# Designing a minibinder against nascent polypeptide-associated complex protein

This site on nascent polypeptide-associated complex protein posed a twofold chemical problem: an exposed strand edge offered backbone groups for hydrogen bonding, while a neighbouring methionine-rich helix presented a flexible, nonpolar surface. Every structure and binding outcome described here was computed rather than measured.

Target sequence: MLPMNPKQMKKMMKQMGIEMEELDAEEVIIRTSDEELIFRNPNVSKISARGVETFQIVGEYEVVKRPPKISEDDIKLIMEQANVDEETARRALEEAGGDLAEALMKLQE

Starting binder: SPKKLAIAHIIPDPDDPSKADIVAVPIPPKLTEDELVKVYEEVRRKVRKKVGGLPDPAIMMSALMELLKRL

Co-folded model of the target and the binder:
């Protein structure tokens, strides 16, 4: 297996041109289309090798669901159908969870 | 929801500097030697899948260094 001694490992990494820098990070958010992974006060290391930087993140995280994605085409359709501005159409769609028919019904009460 | 401890690596997309892939593997707060090997190999497998080839030694050495702290 690889070296068991942390000091020897750091020396080997340096000889390979691998540098590590700790970042004092308060939060890391990994945002996907349907969820966010939120790391609070994680250990973040910037790893540099051969001109390329990468990041190692170690910590506890929470998973939070994201609201439904709302398309600009749907917003435009509501603006035209309900005769409202973009902000009003967007809010109505968000409140309706992305459901066009529900958003339109609420706006035309 | 319950918090989970993980080690994650950001893998830059070589064709688009604004994009990156992320590999995340859950880890127990304290590892046995068998668990360390299992987590290390899982990180290696996921990185290999994302890059389509040999994992970057920098990622693998940094992952091993972190896992050894928790042994």
């Amino acid at each position: 297996m690889l070296p068991m001694n942390p000091k020897q490992m750091k020396k080997m990494m340096k000889q390979m041109g691998i540098e590590m820098e700790e970042l004092d990070a308060e939060e890391v958010i990994i945002r996907t289309s349907d969820e966010e992974l939120i790391f609070r006060n994680p250990n973040v290391s910037k790893i540099s090798a051969r001109g390329v930087e990468t990041f190692q993140i170690v910590g506890e995280y929470e998973v939070v669901k994201r609201p439904p994605k709302i398309s600009e085409d749907d917003i435009k359709l509501i603006m035209e159908q309900a005769n409202v501005d973009e902000e009003t159409a967007r809010r109505a769609l968000e409140e309706a969870g992305g459901d066009l028919a529900e958003a339109l019904m609420k706006l035309q009460e | 929801s319950p918090k989970k401890l993980a080690i994650a690596h950001i893998i830059p997309d070589p064709d688009d500097p604004s994009k990156a892939d992320i590999v995340a593997v859950p880890i127990p707060p304290k590892l046995t030697e068998d668990e360390l090997v299992k987590v290390y190999e899982e990180v290696r497998r996921k990185v290999r899948k994302k890059v389509g080839g040999l994992p970057d030694p920098a990622i693998m050495m940094s992952a091993l260094m972190e896992l050894l702290k928790r042994l």

The binder's first strand paired with target residues F55 to Y61, and its second helix lay against the methionines. Each mutant was made from, and compared with, the best design so far, called the template. Residues belong to the binder unless marked as the target's.

## 1. L5->G and S62->N

Strand residue L5 lay against target G59 and E60; helix residue S62 touched target M20 and I47 and hydrogen-bonded to target Q56. Per the model, the edits probably lowered affinity greatly. No reliable complex emerged. Glycine may have loosened the strand, or asparagine crowded the helix interface.

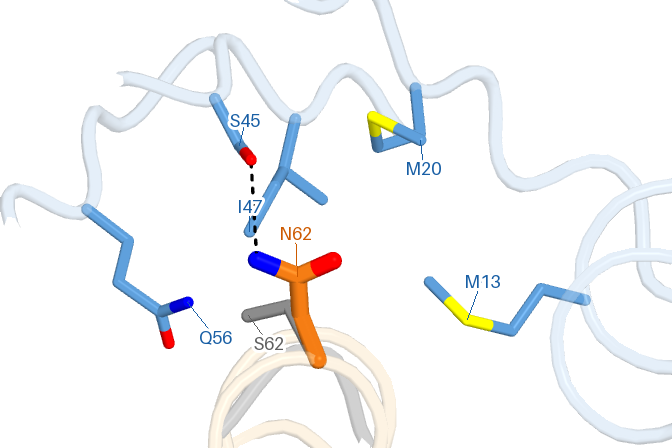
S62->N near target M20, I47 and Q56, with the old side chain gray, the new one orange and target residues blue. Each close-up shows one of several predicted models, with close polar atoms joined by dashes; the text follows the consensus of the predictions, so the two can differ.

## 2. A58->I and E66->L

On the second helix, A58 contacted target I18, and E66 target V58. The prediction marked this pair as strongly affinity-reducing. The binder's placement became uncertain, perhaps because branched isoleucine needed more room or leucine removed a useful polar group.

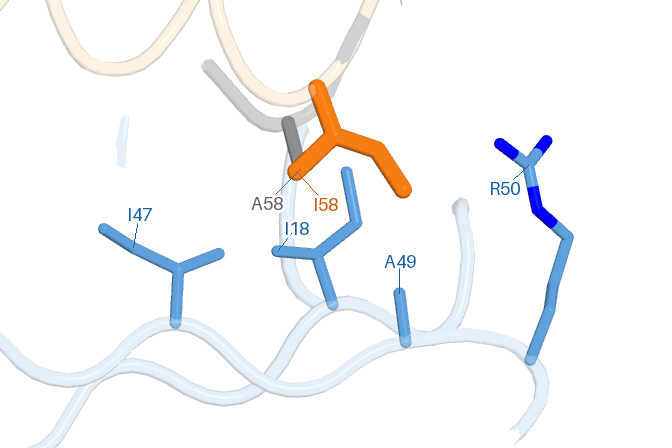
A58->I beside target I18, I47, A49 and R50.

## 3. H9->L and S62->A

Strand residue H9 and helix residue S62 both hydrogen-bonded to target Q56. Predicted affinity following these edits turned out about unchanged, and the template was kept. Both bonds vanished, but A62 still touched target M20 and I47. New packing elsewhere, including I59 against target T54, may have compensated.

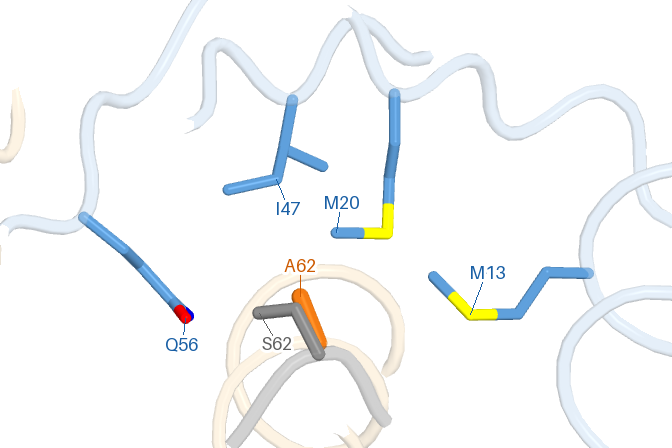
S62->A among target M13, M20, I47 and Q56.

## 4. I7->T and I11->R

In the first strand, I7 rested on target Q56 and V58, while I11 grazed target T54. According to the model, affinity probably fell sharply. No dependable arrangement was found; losing nonpolar side chains may have weakened the interface or the binder's own fold.

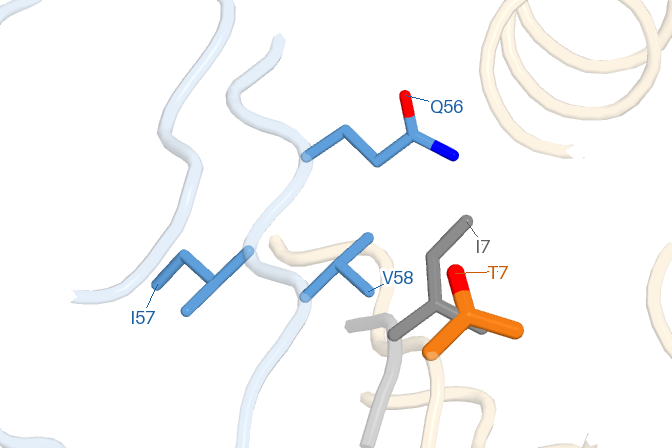
I7->T opposite target Q56, I57 and V58.

## 5. S1->P and M65->Q

Terminal S1 brushed target V63, and helix residue M65 lay against target M9 and K10. The computed verdict was strongly affinity-reducing. P1 made no lasting contact. Q65 kept target M9 and hydrogen-bonded to the backbone of target M4, while D56 lost its salt bridge to target R50. The new bond plausibly could not replace methionine's nonpolar packing.

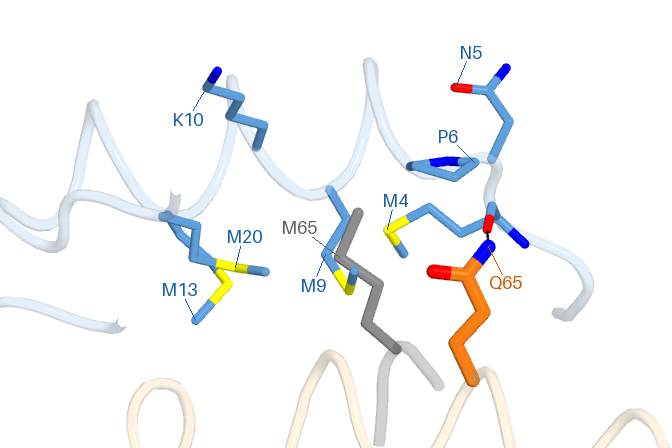
M65->Q near target M4, M9 and K10.

## 6. H9->D and I10->M

H9 bonded to target Q56, while I10 made backbone bonds to target T54 and F55 and packed against target F55 and I57. Modelled affinity turned out far lower. The complex was poorly defined, possibly because aspartate suits strands poorly and methionine lacks isoleucine's strand-favoring branch.

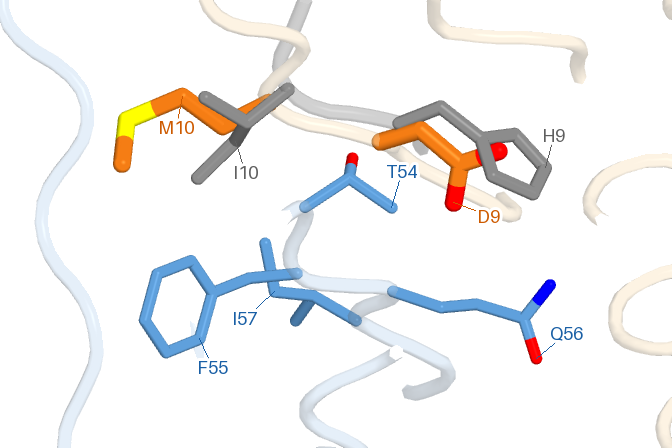
H9->D and I10->M along target T54 to I57.

## 7. I11->E and M61->E

I11 skimmed target T54, and helix residue M61 nestled among target M9, M12 and M13. Per the model, the glutamates probably cost much of the affinity. The binder could not be placed reliably. Burying a charge among methionines was a likely penalty, although I11->E may have contributed.

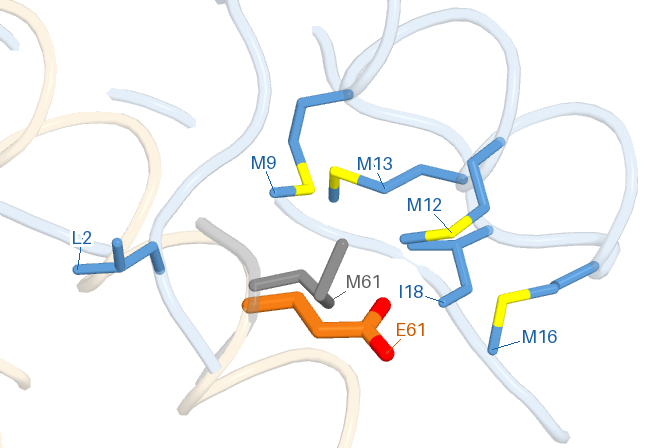
M61->E among target M9, M12 and M13.

## 8. A6->I and H9->L

Strand residue A6 paired with the backbone of target G59 and touched target Y61; H9 bonded to target Q56. The prediction classed the edits as affinity-reducing. I6 kept its contacts and reached target F39, but L9 only packed against target Q56, and I10 lost its bond to target T54. Mutant 3 had tolerated both lost bonds, so bulk at position 6 was a possible cause.

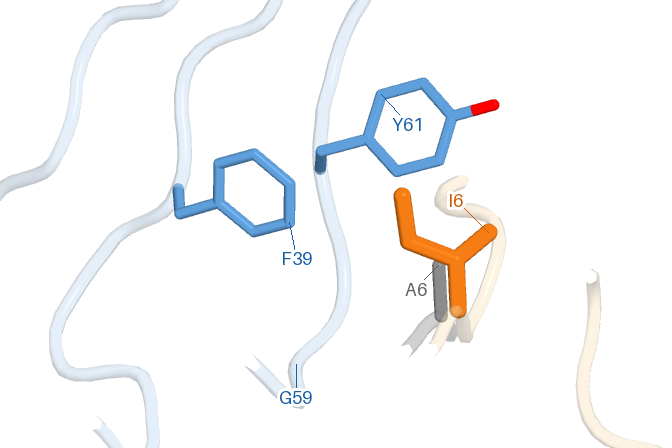
A6->I beside target F39, G59 and Y61.

## 9. P12->Q and E66->K

P12, ending the first strand, lightly touched target V52 to T54, and E66 contacted target V58. Expected affinity following the edits turned out lower. Q12 found no stable partner, whereas K66 hydrogen-bonded to target N43 and S45 and touched target Q56 and V58. These contacts did not explain the decline.

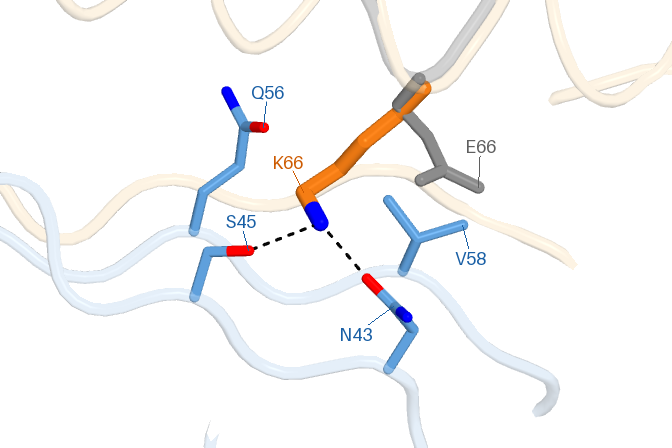
E66->K near target N43, S45, Q56 and V58.

## 10. A58->R and A63->Y

A58 sat against target I18, and the backbone of helix residue A63 bonded to target Q56. The model indicated a probable steep loss of affinity. No trustworthy complex resulted, suggesting that one or both large side chains obstructed the helix's approach.

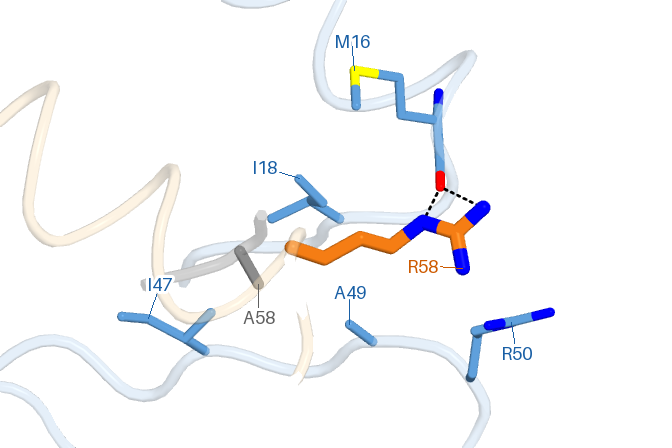
A58->R beside target M16, I18 and R50.

## 11. I59->R and E66->L

Helix residue I59 had marginal contact with target T54, while E66 met target V58. The computed annotation was strongly affinity-reducing, and the binding geometry was unresolved. E66->L was shared with mutant 2 but never tested alone; arginine could equally have disturbed the helix's packing.

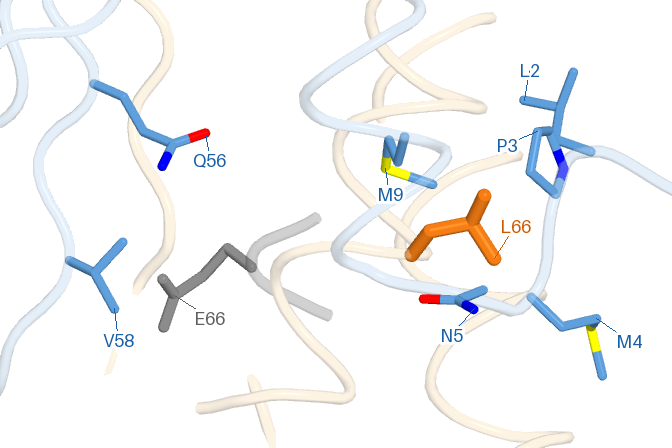
E66->L, laid onto the template's pose, near target M9, Q56 and V58.

## 12. S1->M and A8->R

S1 grazed target V63, and strand residue A8 paired with the backbone of target I57. Predicted affinity turned out much lower. No convincing placement remained, perhaps because arginine would point its charge toward nonpolar target I30 and F39.

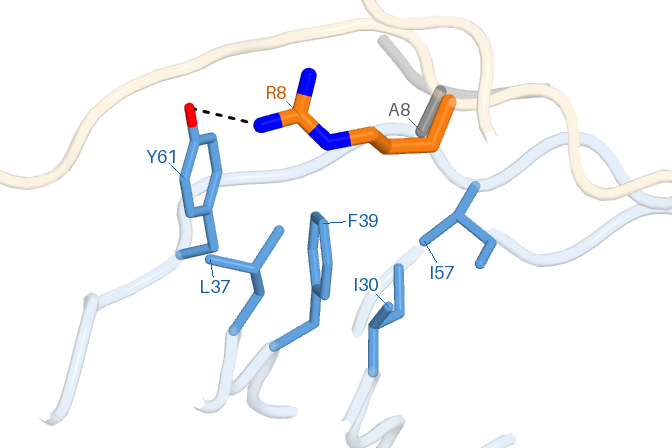
A8->R near target I30, F39 and I57.

## 13. P12->L and P29->M

P12 only brushed target V52 to T54, and loop residue P29 had no persistent target contact. Per the model, the edits probably boosted affinity, and this mutant became the template. L12 formed a backbone hydrogen bond with target E53 and packed against target E53 and F55; M29 merely skimmed target E60. I10 gave up its bond to target T54 and its packing against target F55. Leucine has the backbone NH that proline lacks, which plausibly extended the pairing. Glutamine had not done so in mutant 9, so nonpolar packing probably mattered too.

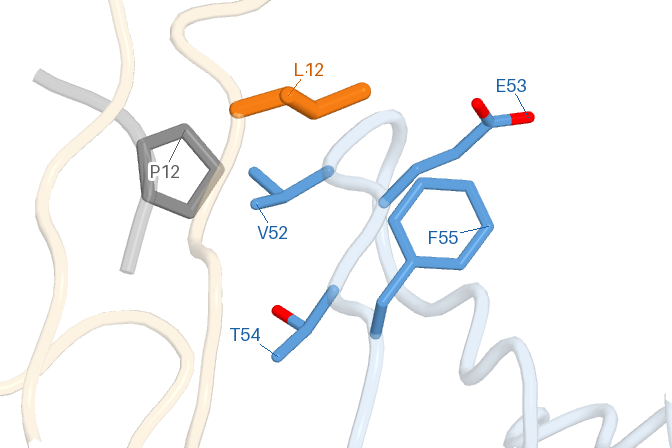
P12->L alongside target V52 to F55.

## 14. H9->N and V51->P

H9 now touched target T54 besides bonding to target Q56; loop residue V51 made no regular target contact. The prediction rated the pair strongly affinity-reducing. The interface could not be established. Asparagine may have weakened the strand, or proline distorted the loop.

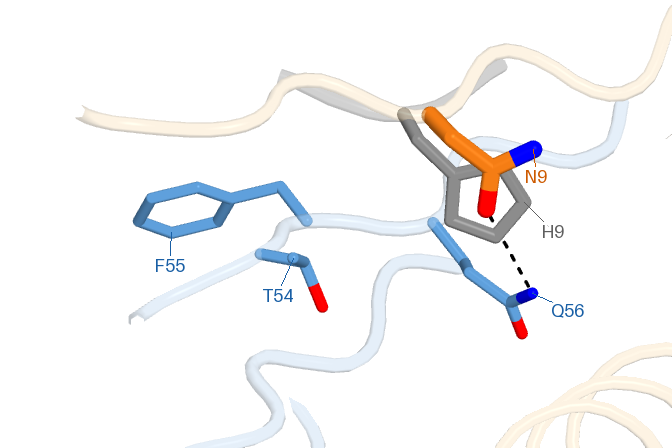
H9->N opposite target T54, F55 and Q56.

## 15. P57->L and R70->F

On the second helix, P57 no longer held its initial contact with target M16, and R70 grazed target N43 and V58. Computed affinity following the edits turned out higher, and both entered the template. L57 packed against target M16, F70 against target V58, and nearby L54 gained target M16, I18 and A49. Broader nonpolar coverage at both helix ends probably helped, though neither edit was isolated.

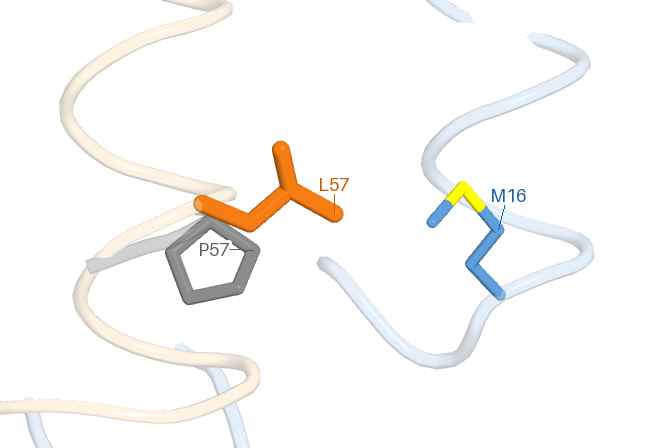
P57->L beside target M16.

## 16. A8->I and A24->S

A8 paired with target I57, while A24, in the second strand, lacked a consistent target partner. According to the model, affinity probably changed little, and the template stayed. I8 retained the pairing and reached target I30 and F39, but I22 lost target I30, L12 its packing against target F55, and S62 target M20. Gains and losses may have cancelled.

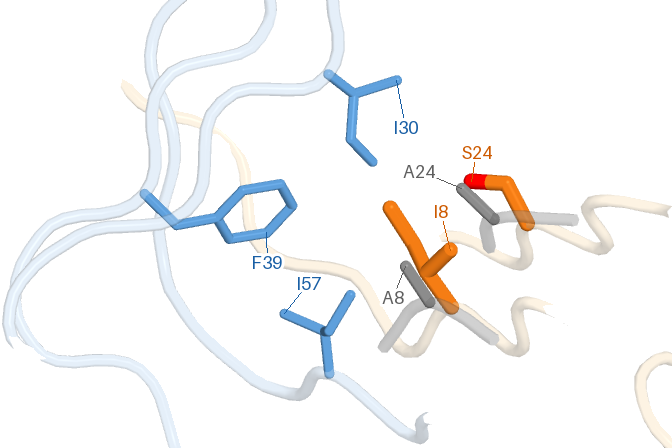
A8->I and A24->S with target I30, F39 and I57.

## 17. I7->V and I10->E

I7 rested on target Q56 and V58; I10 paired with target F55 and touched target I57. The modelled effect was strongly affinity-reducing. V7 kept only target V58, and E10 only its backbone bond. Strand pairing apparently needed support from nonpolar side chains.

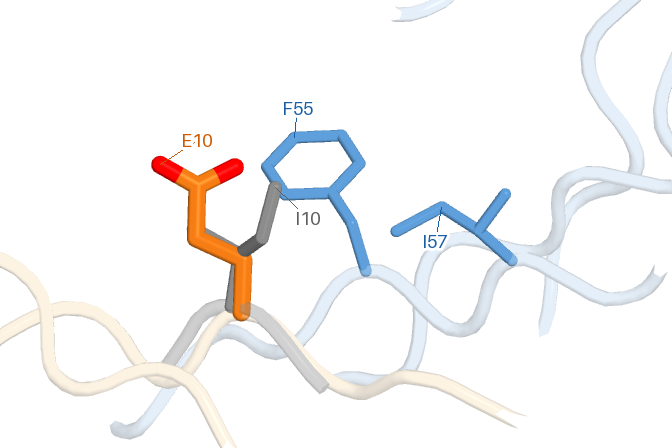
I10->E near target F55 and I57.

## 18. S18->T and L68->K

Neither loop residue S18 nor helix residue L68 steadily engaged the target. Predicted affinity turned out essentially unchanged, and the edits were not retained. The new residues also stayed out of contact, which probably explained the tolerance, although P14 lost target V52.

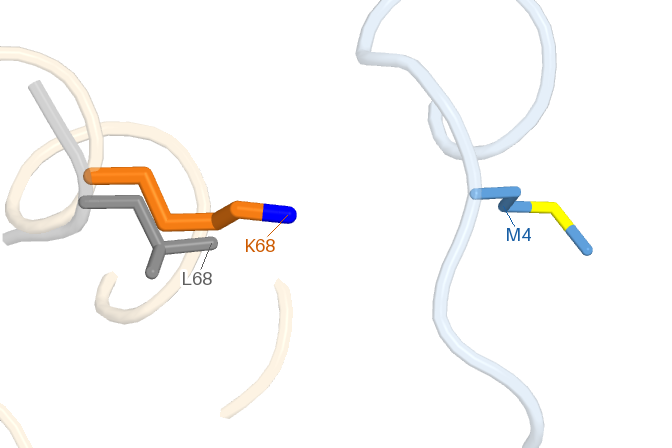
L68->K with target M4.

## The resulting design and the target's preferences

The best design was mutant 15, which carried P12->L, P29->M, P57->L and R70->F and was predicted to bind far better than the start.

Final binder: SPKKLAIAHIILDPDDPSKADIVAVPIPMKLTEDELVKVYEEVRRKVRKKVGGLPDLAIMMSALMELLKFL

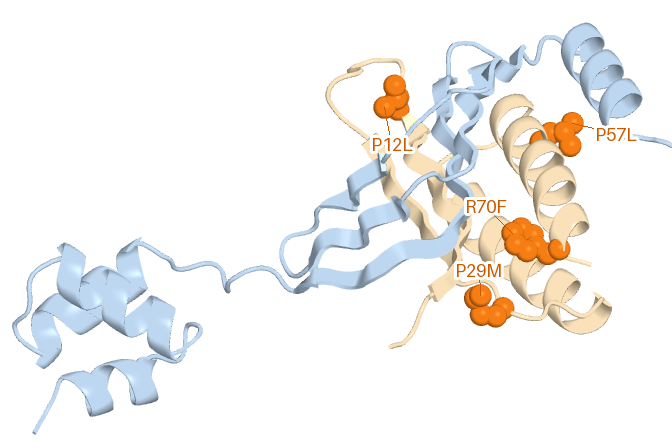
The final complex, with the target pale blue, the binder pale orange and side chains that differ from the start as orange spheres.

The predictions favored a strand paired through binder positions 4, 6, 8, 10 and 12 with target Y61, G59, I57, F55 and E53, supported by nonpolar side chains at 5, 7, 10 and 12. Alanine sufficed at 6 and 8, and histidine at 9 suited target Q56, although its hydrogen bond appeared dispensable.

On the helix, they favored leucines at 54 and 57 against target M16, methionines at 61 and 65 against target M9 and its neighbours, phenylalanine at 70 against target V58, and small residues at 58, 62 and 63. Because edits came in pairs, these preferences remained inferences. The changes to avoid, by the same predictions, were charge at 8, 10 or 61, a polar residue at 65, bulk at the small helix positions, and poor strand formers along the paired edge.